The target is the bacterial CRISPR-associated endoribonuclease Cas2.

Target sequence: MWMLVMFDLPVLEKAERKAASAFRNTLLDLGFEMSQFSVYLRFCTSQAQLDTLCKSVEQCLPEGGKVHVLQFTDKQYERTITYQGKSRQPSKKAPDQFDLF

Starting minibinder sequence: HLSLREQQNIADKIMDEAIDKANELLKKGGNIEETARKAFNVLGNAIVKVKRLTGNAYMAKDIAEYLIRRYGRRYPQFHGMAKKILEKALKQ

Predicted structure:
């Protein structure tokens, strides 16, 4: 299953930029990969792992802005349609569970 | 061939400096169109630099769209100018 974190954080003040940068780095430290600048994805082996990660994300939330945490099955992730400009890109596959040991 | 973390750190540094400079210009003039244009040109040039140094055009596009949204909310009178300048920068 997959966890997606997407956000719109304030950045016009220096303290806000520092907090946003720290949040992004925390997501990378938790094993998320940046899909787009404000969209981070992570494969989860179980609902229990996803719930644990969700609590970790909650603990590092910045003061302002809006954060969404979305959950997907592997089948839903594999149905992702990606465009680069008007060009459709090849579909992705979820990693094998053995890739996570 | 830069990691995503390295690309993110490069973008954060460039945009931090550019946003500080743009905000200084916008605070000085308030409603002066020439000063606002200079501020958004600073941001546009930073977007070009991010794209060039990271090699990540999609990151540069996401940052530009984010700035148009945020500056458009903060300075509604300049929303059209910000959009024009930053979208032009993405095409460079």
């Amino acid at each position: 299953m997959w966890m997606l974190v997407m956000f719109d954080l304030p950045v016009l003040e220096k303290a806000e930029r520092k907090a946003a940068s720290a949040f992004r780095n925390t997501l990378l430290d938790l094993g998320f990969e940046m899909s787009q600048f404000s969209v981070y994805l992570r494969f989860c082996t179980s609902q229990a792992q996803l719930d644990t990660l969700c609590k970790s994300v909650e603990q590092c939330l910045p003061e302002g802005g809006k954060v969404h945490v979305l959950q997907f099955t592997d089948k839903q992730y594999e149905r992702t349609i990606t465009y680069q400009g008007k060009s459709r890109q090849p579909s992705k596959k979820a990693p094998d569970q053995f890739d996570l040991f | 061939h830069l990691s995503l973390r390295e690309q993110q750190n490069i973008a954060d540094k460039i945009m931090d400096e550019a946003i500080d400079k743009a905000n200084e210009l916008l605070k000085k003039g308030g409603n002066i169109e020439e000063t606002a244009r200079k501020a958004f040109n600073v941001l546009g040039n930073a977007i070009v630099k991010v794209k060039r140094l990271t090699g990540n055009a999609y990151m540069a596009k996401d940052i530009a769209e984010y700035l148009i949204r945020r500056y458009g909310r903060r300075y509604p009178q300049f929303h059209g100018m910000a959009k024009k300048i930053l979208e032009k920068a993405l095409k460079q």

All structures and outcomes here are computed predictions about the binding interface, not measurements.

The first candidate makes two substitutions in the starting binder, D16V and I63Y. D16, on helix 1, forms salt bridges with target K14 and R17, while I63, on helix 3, rests against target F37. The calculation strongly disfavors the pair. No reliable pose emerges, so lost charge pairing and crowding by the tyrosine are only possible explanations. The start remains the template, the best design so far, on which each candidate is built and against which it is judged.

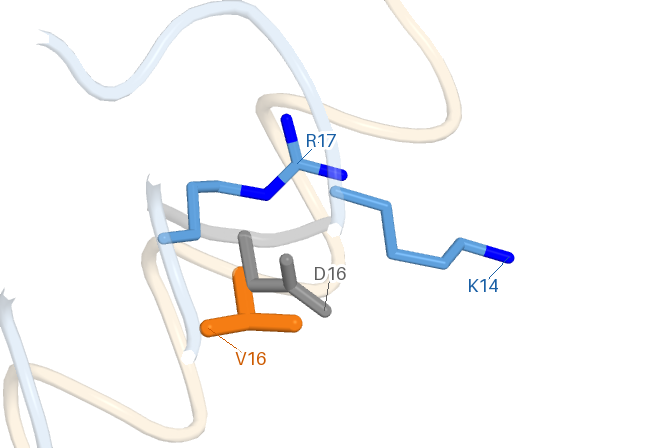
D16V near target K14 and R17, with the old side chain in gray, the new one in orange and target residues in blue. Dashes in these pictures mark polar contacts in a single prediction; the text follows the consensus of the predictions, so the two can differ.

Q8Y replaces a helix 1 glutamine that lies against target R24 and hydrogen-bonds to target N25 and Y40. By the model, binding is about as likely as before, and the template stays. The tyrosine meets target M34 and F37 instead, while binder R5 leaves target L28 and binder M59 leaves target M34. Gains and losses may cancel.

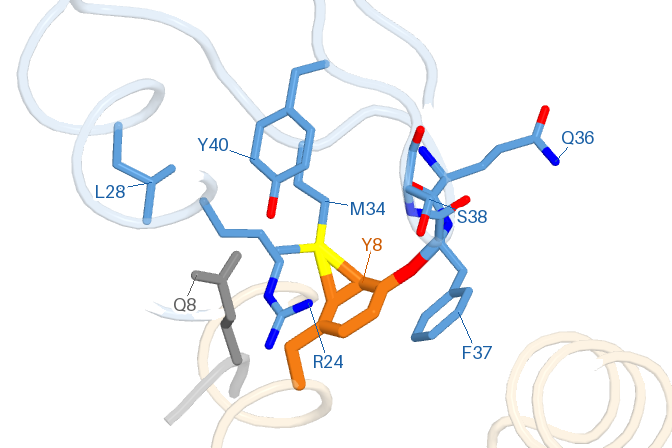
Q8Y among target residues including R24, M34, F37 and Y40.

I19W changes a helix 1 isoleucine that sits against target L12 and R17. The calculation disfavors it, and I19 is kept. The complex cannot be placed with confidence, though the indole may simply be too large for this spot.

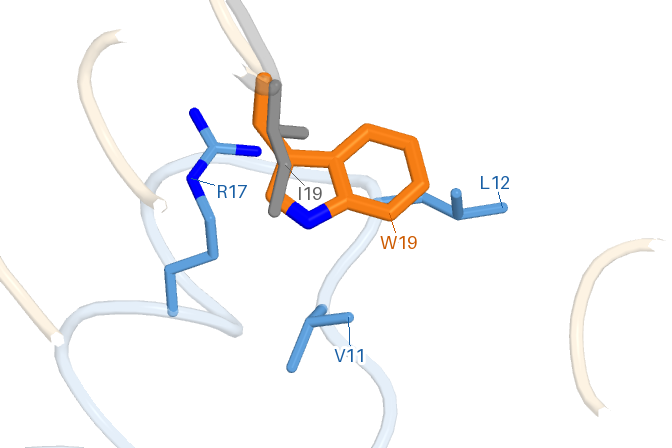
I19W beside target V11, L12 and R17.

D62K reverses the charge of a helix 3 aspartate that touches target F37 and hydrogen-bonds to its backbone. This candidate is far more likely to bind, by the model, and becomes the template. The lysine itself holds no steady contact, but binder L4, Q7 and Q8 now reach target F37, while helix 1 gives up polar links to target S21, D29 and Y40. Removing a carboxylate from beside the nonpolar phenylalanine may let the binder settle differently around it.

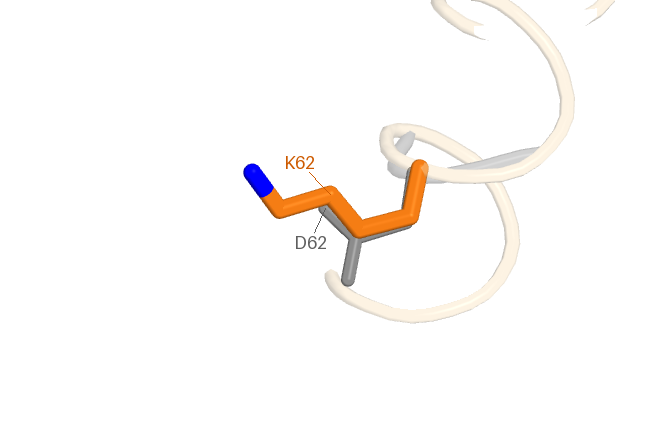
D62K, with the old binder laid onto the new pose and no target residue close enough to draw.

Y66I, R70Q and R74K come together on helix 3. In the template, Y66 touches target V11 and L12 and hydrogen-bonds to the V11 backbone, R70 leans on target L12, and R74 pairs with target E13. The calculation favors the set, and all three are carried forward. I66 now lies against target F37, joined by binder K62 and I63 as binder L4 and Q7 withdraw. Q70 hydrogen-bonds to the backbone of target L9 and V11 and touches target P10 and L12, while K74 keeps the salt bridge and adds target L12. Helix 3 seems to fit these loops better, though no single substitution can take the credit.

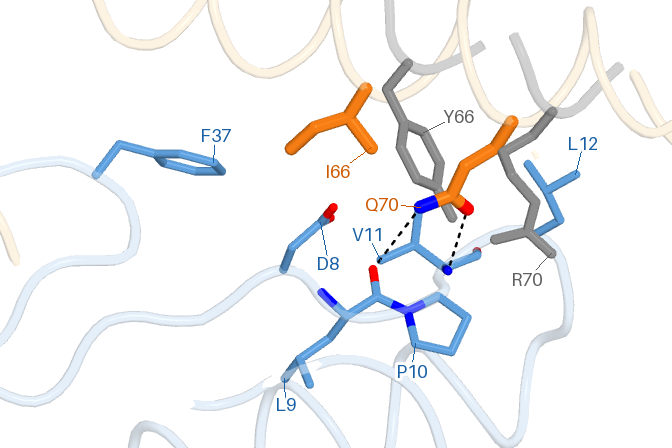
R70Q and Y66I with target residues D8 through L12 and F37.

The next candidate combines R5T, Q8W and Q70I. On helix 1, R5 touches target L28 and Q8 touches target R24, M34 and F37, while on helix 3, Q70 bonds to the target's loop backbone. The model makes binding much less likely, so the template stands. W8 keeps the same partners, T5 only grazes target L28, and I70 retains just target L12, which binder I19 loses. An isoleucine side chain cannot hydrogen-bond, a plausible cause that is not separated from the other substitutions.

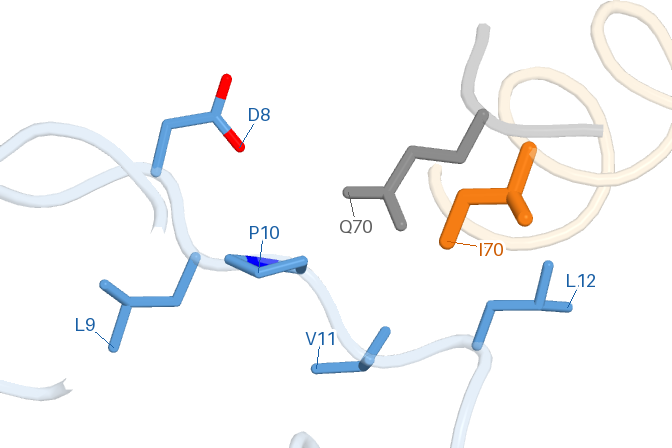
Q70I beside target D8, L9, P10, V11 and L12.

R5E and N9Q both lie on helix 1, where R5 rests on target L28 and N9 has no lasting target contact. The pair is favored by the calculation and enters the template. E5 still touches target L28 and Q9 finds no partner, so the contacts do not explain the gain. A more negative helix may suit a target surface carrying K14, R17 and R24.

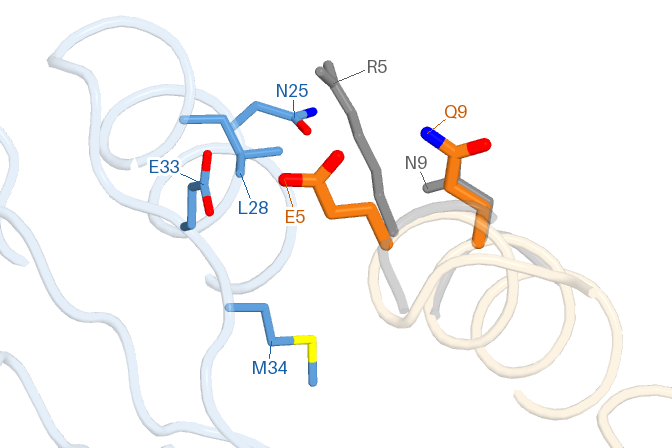
R5E and N9Q with target N25, L28, E33 and M34.

Y71F removes the hydroxyl from a helix 3 tyrosine lying against target L12. The calculation has no real preference, and Y71 stays. Phenylalanine makes the same contact, suggesting that the ring does the work.

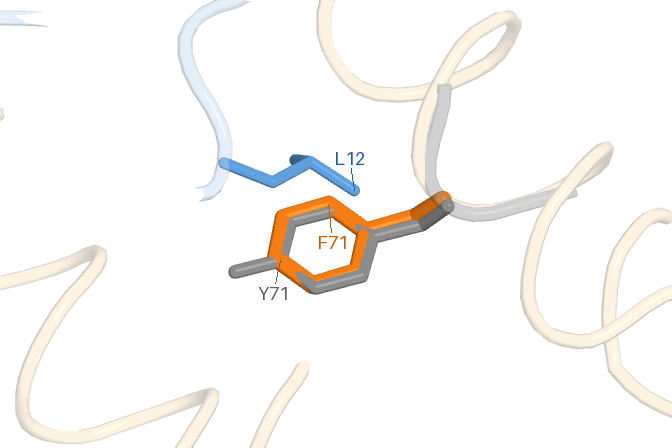
Y71F next to target L12.

L26F, N45D and K91Q alter helices 1, 2 and 4 at positions with no steady hold on the target. Predicted binding is essentially unchanged, and none is adopted. The new side chains also stay out of the interface, which probably explains the tie.

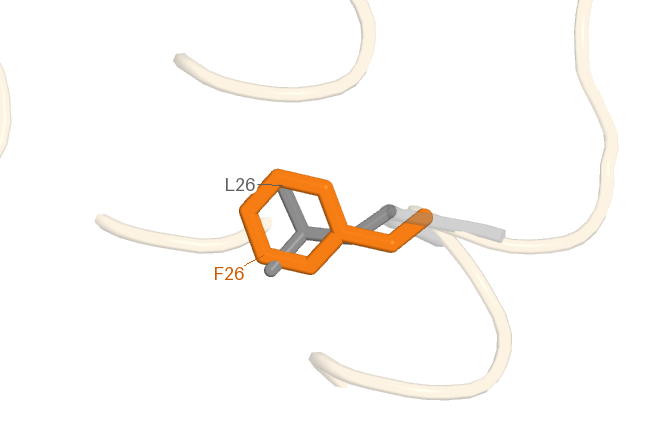
L26F, with no target residue near enough to show.

K62M replaces the helix 3 lysine that now rests on target F37. By the model, the candidate is about as likely to bind as the template, which keeps K62. Methionine touches the same ring without a charge, so the earlier gain here probably reflects losing aspartate more than acquiring a positive charge.

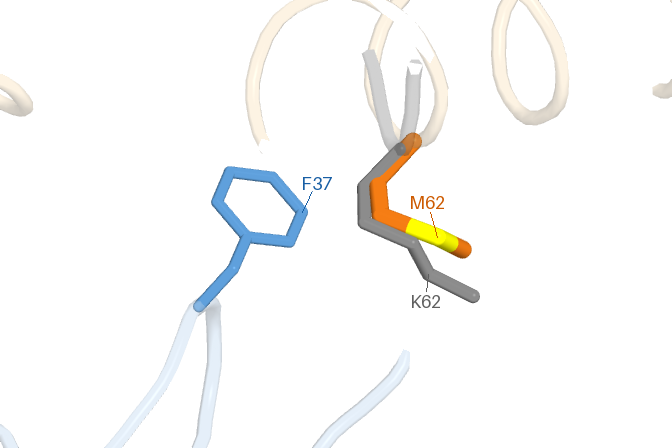
K62M next to target F37.

D12H, I66Y and Q70H span helices 1 and 3. D12 forms a salt bridge with target R24, I66 contacts target F37, and Q70 bonds to the backbone of target L9 and V11. The combination is heavily disfavored by the calculation and is dropped. H12 trades the salt bridge for a hydrogen bond to target S21, Y66 turns to target V11, and H70 keeps only target L12. Binder K62 and I63 also leave target F37, and binder E5 leaves target L28. Any of these losses could contribute.

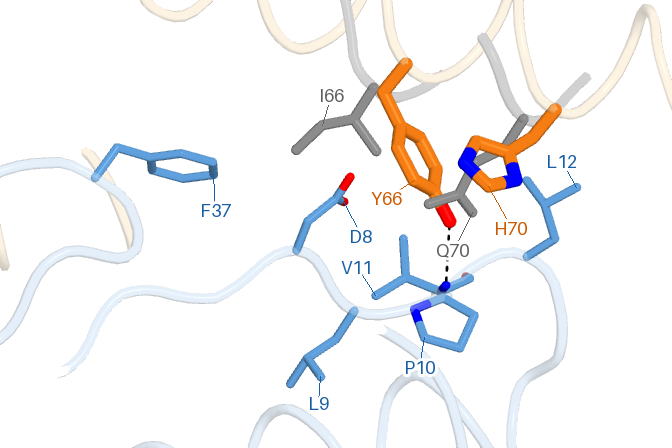
Q70H and I66Y with target residues D8 through L12 and F37.

I19L and I66V change two isoleucines, the first against target L12 and R17, the second against target F37. The calculation rates the candidate level with the template, and both isoleucines stay. L19 holds only target R17, V66 just brushes target V11 and F37, and binder Q8 loses target F37. Somewhat looser aliphatic packing appears tolerable here.

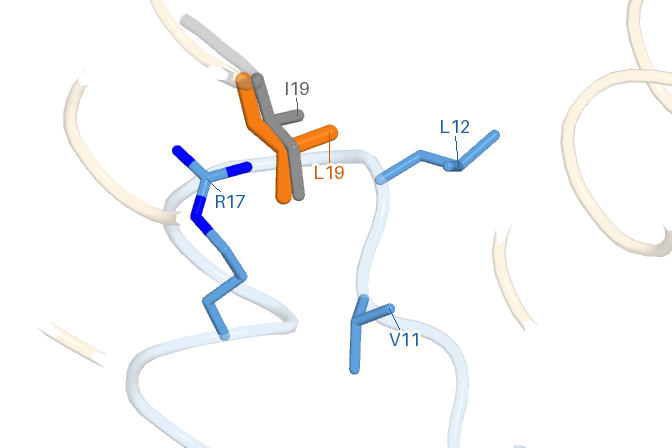
I19L near target V11, L12 and R17.

G44A and L53E fall on helix 2, where neither original residue steadily engages the target. Binding is about equally likely, by the model, and the template is unchanged. Neither replacement gains a contact, consistent with this helix serving as scaffold.

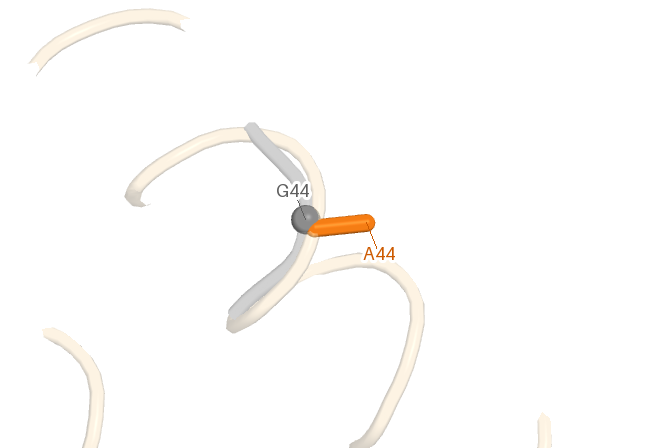
G44A, with no target residue within drawing range.

K74G removes a helix 3 side chain that touches target L12 and pairs with target E13. The calculation neither favors nor disfavors it, and K74 is retained. Glycine loses both interactions, which suggests that they add little, as is common for exposed salt bridges.

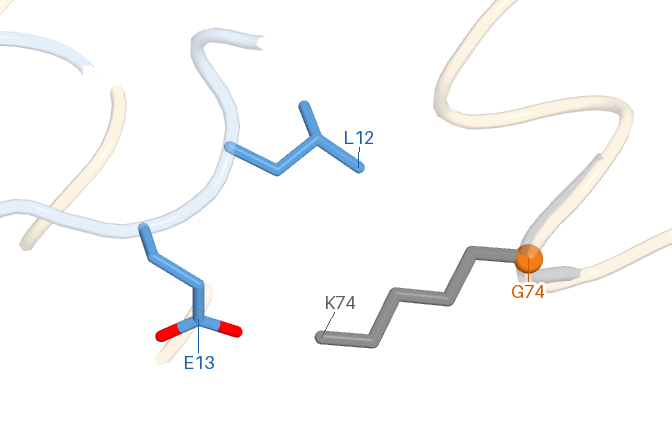
K74G with target L12 and E13.

N31P places proline in a binder loop, replacing an asparagine with no regular target partner. The modelled likelihood of binding hardly moves, and the template stays. Proline makes no steady contact either, and the loop apparently accepts its rigidity.

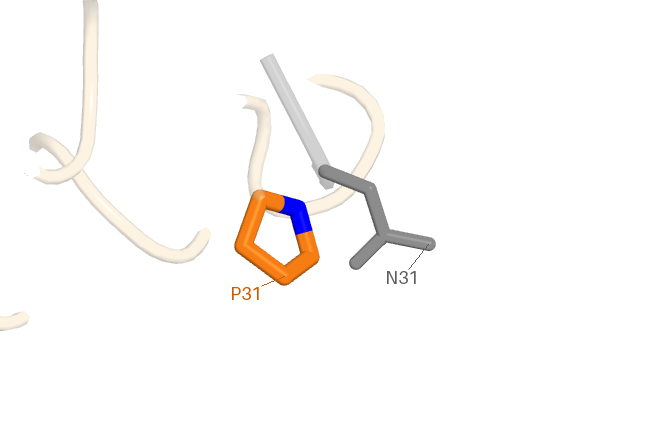
N31P, with no target residue close enough to appear.

Another candidate carries L4F on helix 1 with I63R and Y71Q on helix 3. The original residues touch target M34, F37 and L12, respectively. It is far less likely to bind, by the model, and is set aside. Each replacement keeps that partner, but R63 brings a positive charge close to target R24. Binder Q8 also loses target R24 and F37, and binder M59 loses target F37. Repulsion that unsettles this cluster is a reasonable inference, although the other substitutions may share the blame.

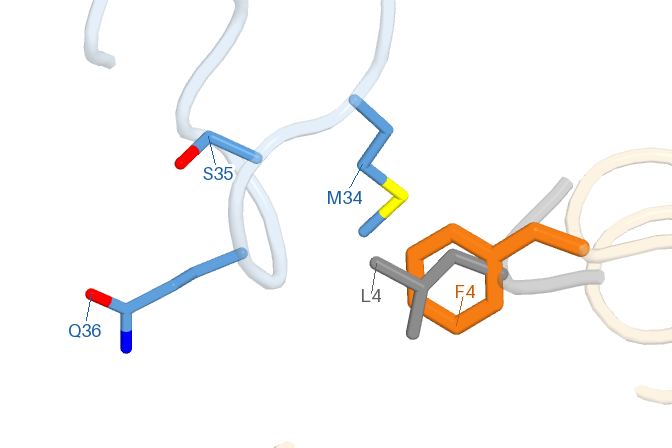
L4F beside target M34, S35 and Q36.

K74H exchanges the helix 3 lysine that contacts target L12 and E13. The calculation is indifferent, and the lysine stays. Histidine keeps the leucine contact without the salt bridge, again suggesting that this charge pair is dispensable.

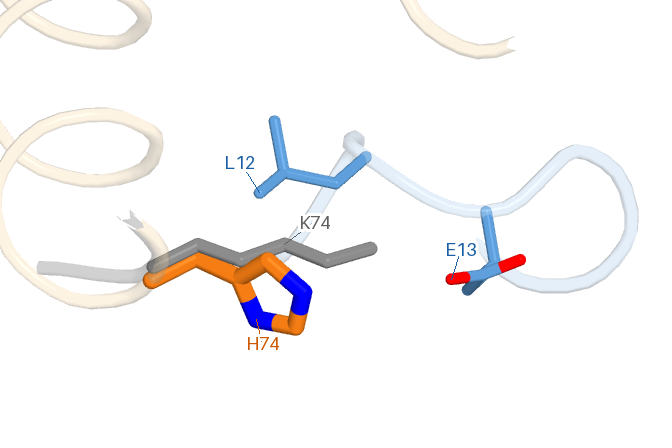
K74H near target L12 and E13.

The best design overall carries R5E, N9Q, D62K, Y66I, R70Q and R74K. The calculation strongly favors it over the start, and its interface is predicted with confidence.

Final sequence: HLSLEEQQQIADKIMDEAIDKANELLKKGGNIEETARKAFNVLGNAIVKVKRLTGNAYMAKKIAEILIRQYGRKYPQFHGMAKKILEKALKQ

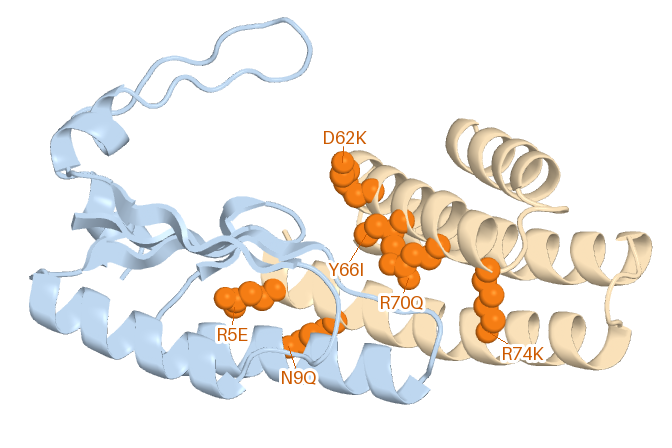
The whole final complex, with the target in pale blue, the binder in pale orange and side chains that differ from the start as orange spheres.

The predictions favor a binder that surrounds target F37 with nonpolar surface, supplied here by binder M59, K62, I63 and I66 alongside Q8. Binder position 62 takes lysine or methionine, while aspartate is best avoided. At binder position 70, the preferred designs have a glutamine that hydrogen-bonds to the backbone of target L9 and V11. Target L12 is covered by a medium aliphatic residue at binder position 19 and an aromatic ring at 71, with binder N23 bonding to its backbone. On helix 1, acidic D12 meets target R24, and D16 and D20 meet target K14 and R17.

Binder position 74 and the tested sites outside the interface are permissive. The predictions argue against tryptophan at binder position 19. On the weaker evidence of combined substitutions, they also argue against tyrosine or arginine at 63, isoleucine or histidine at 70, and removing the acids at 12 and 16.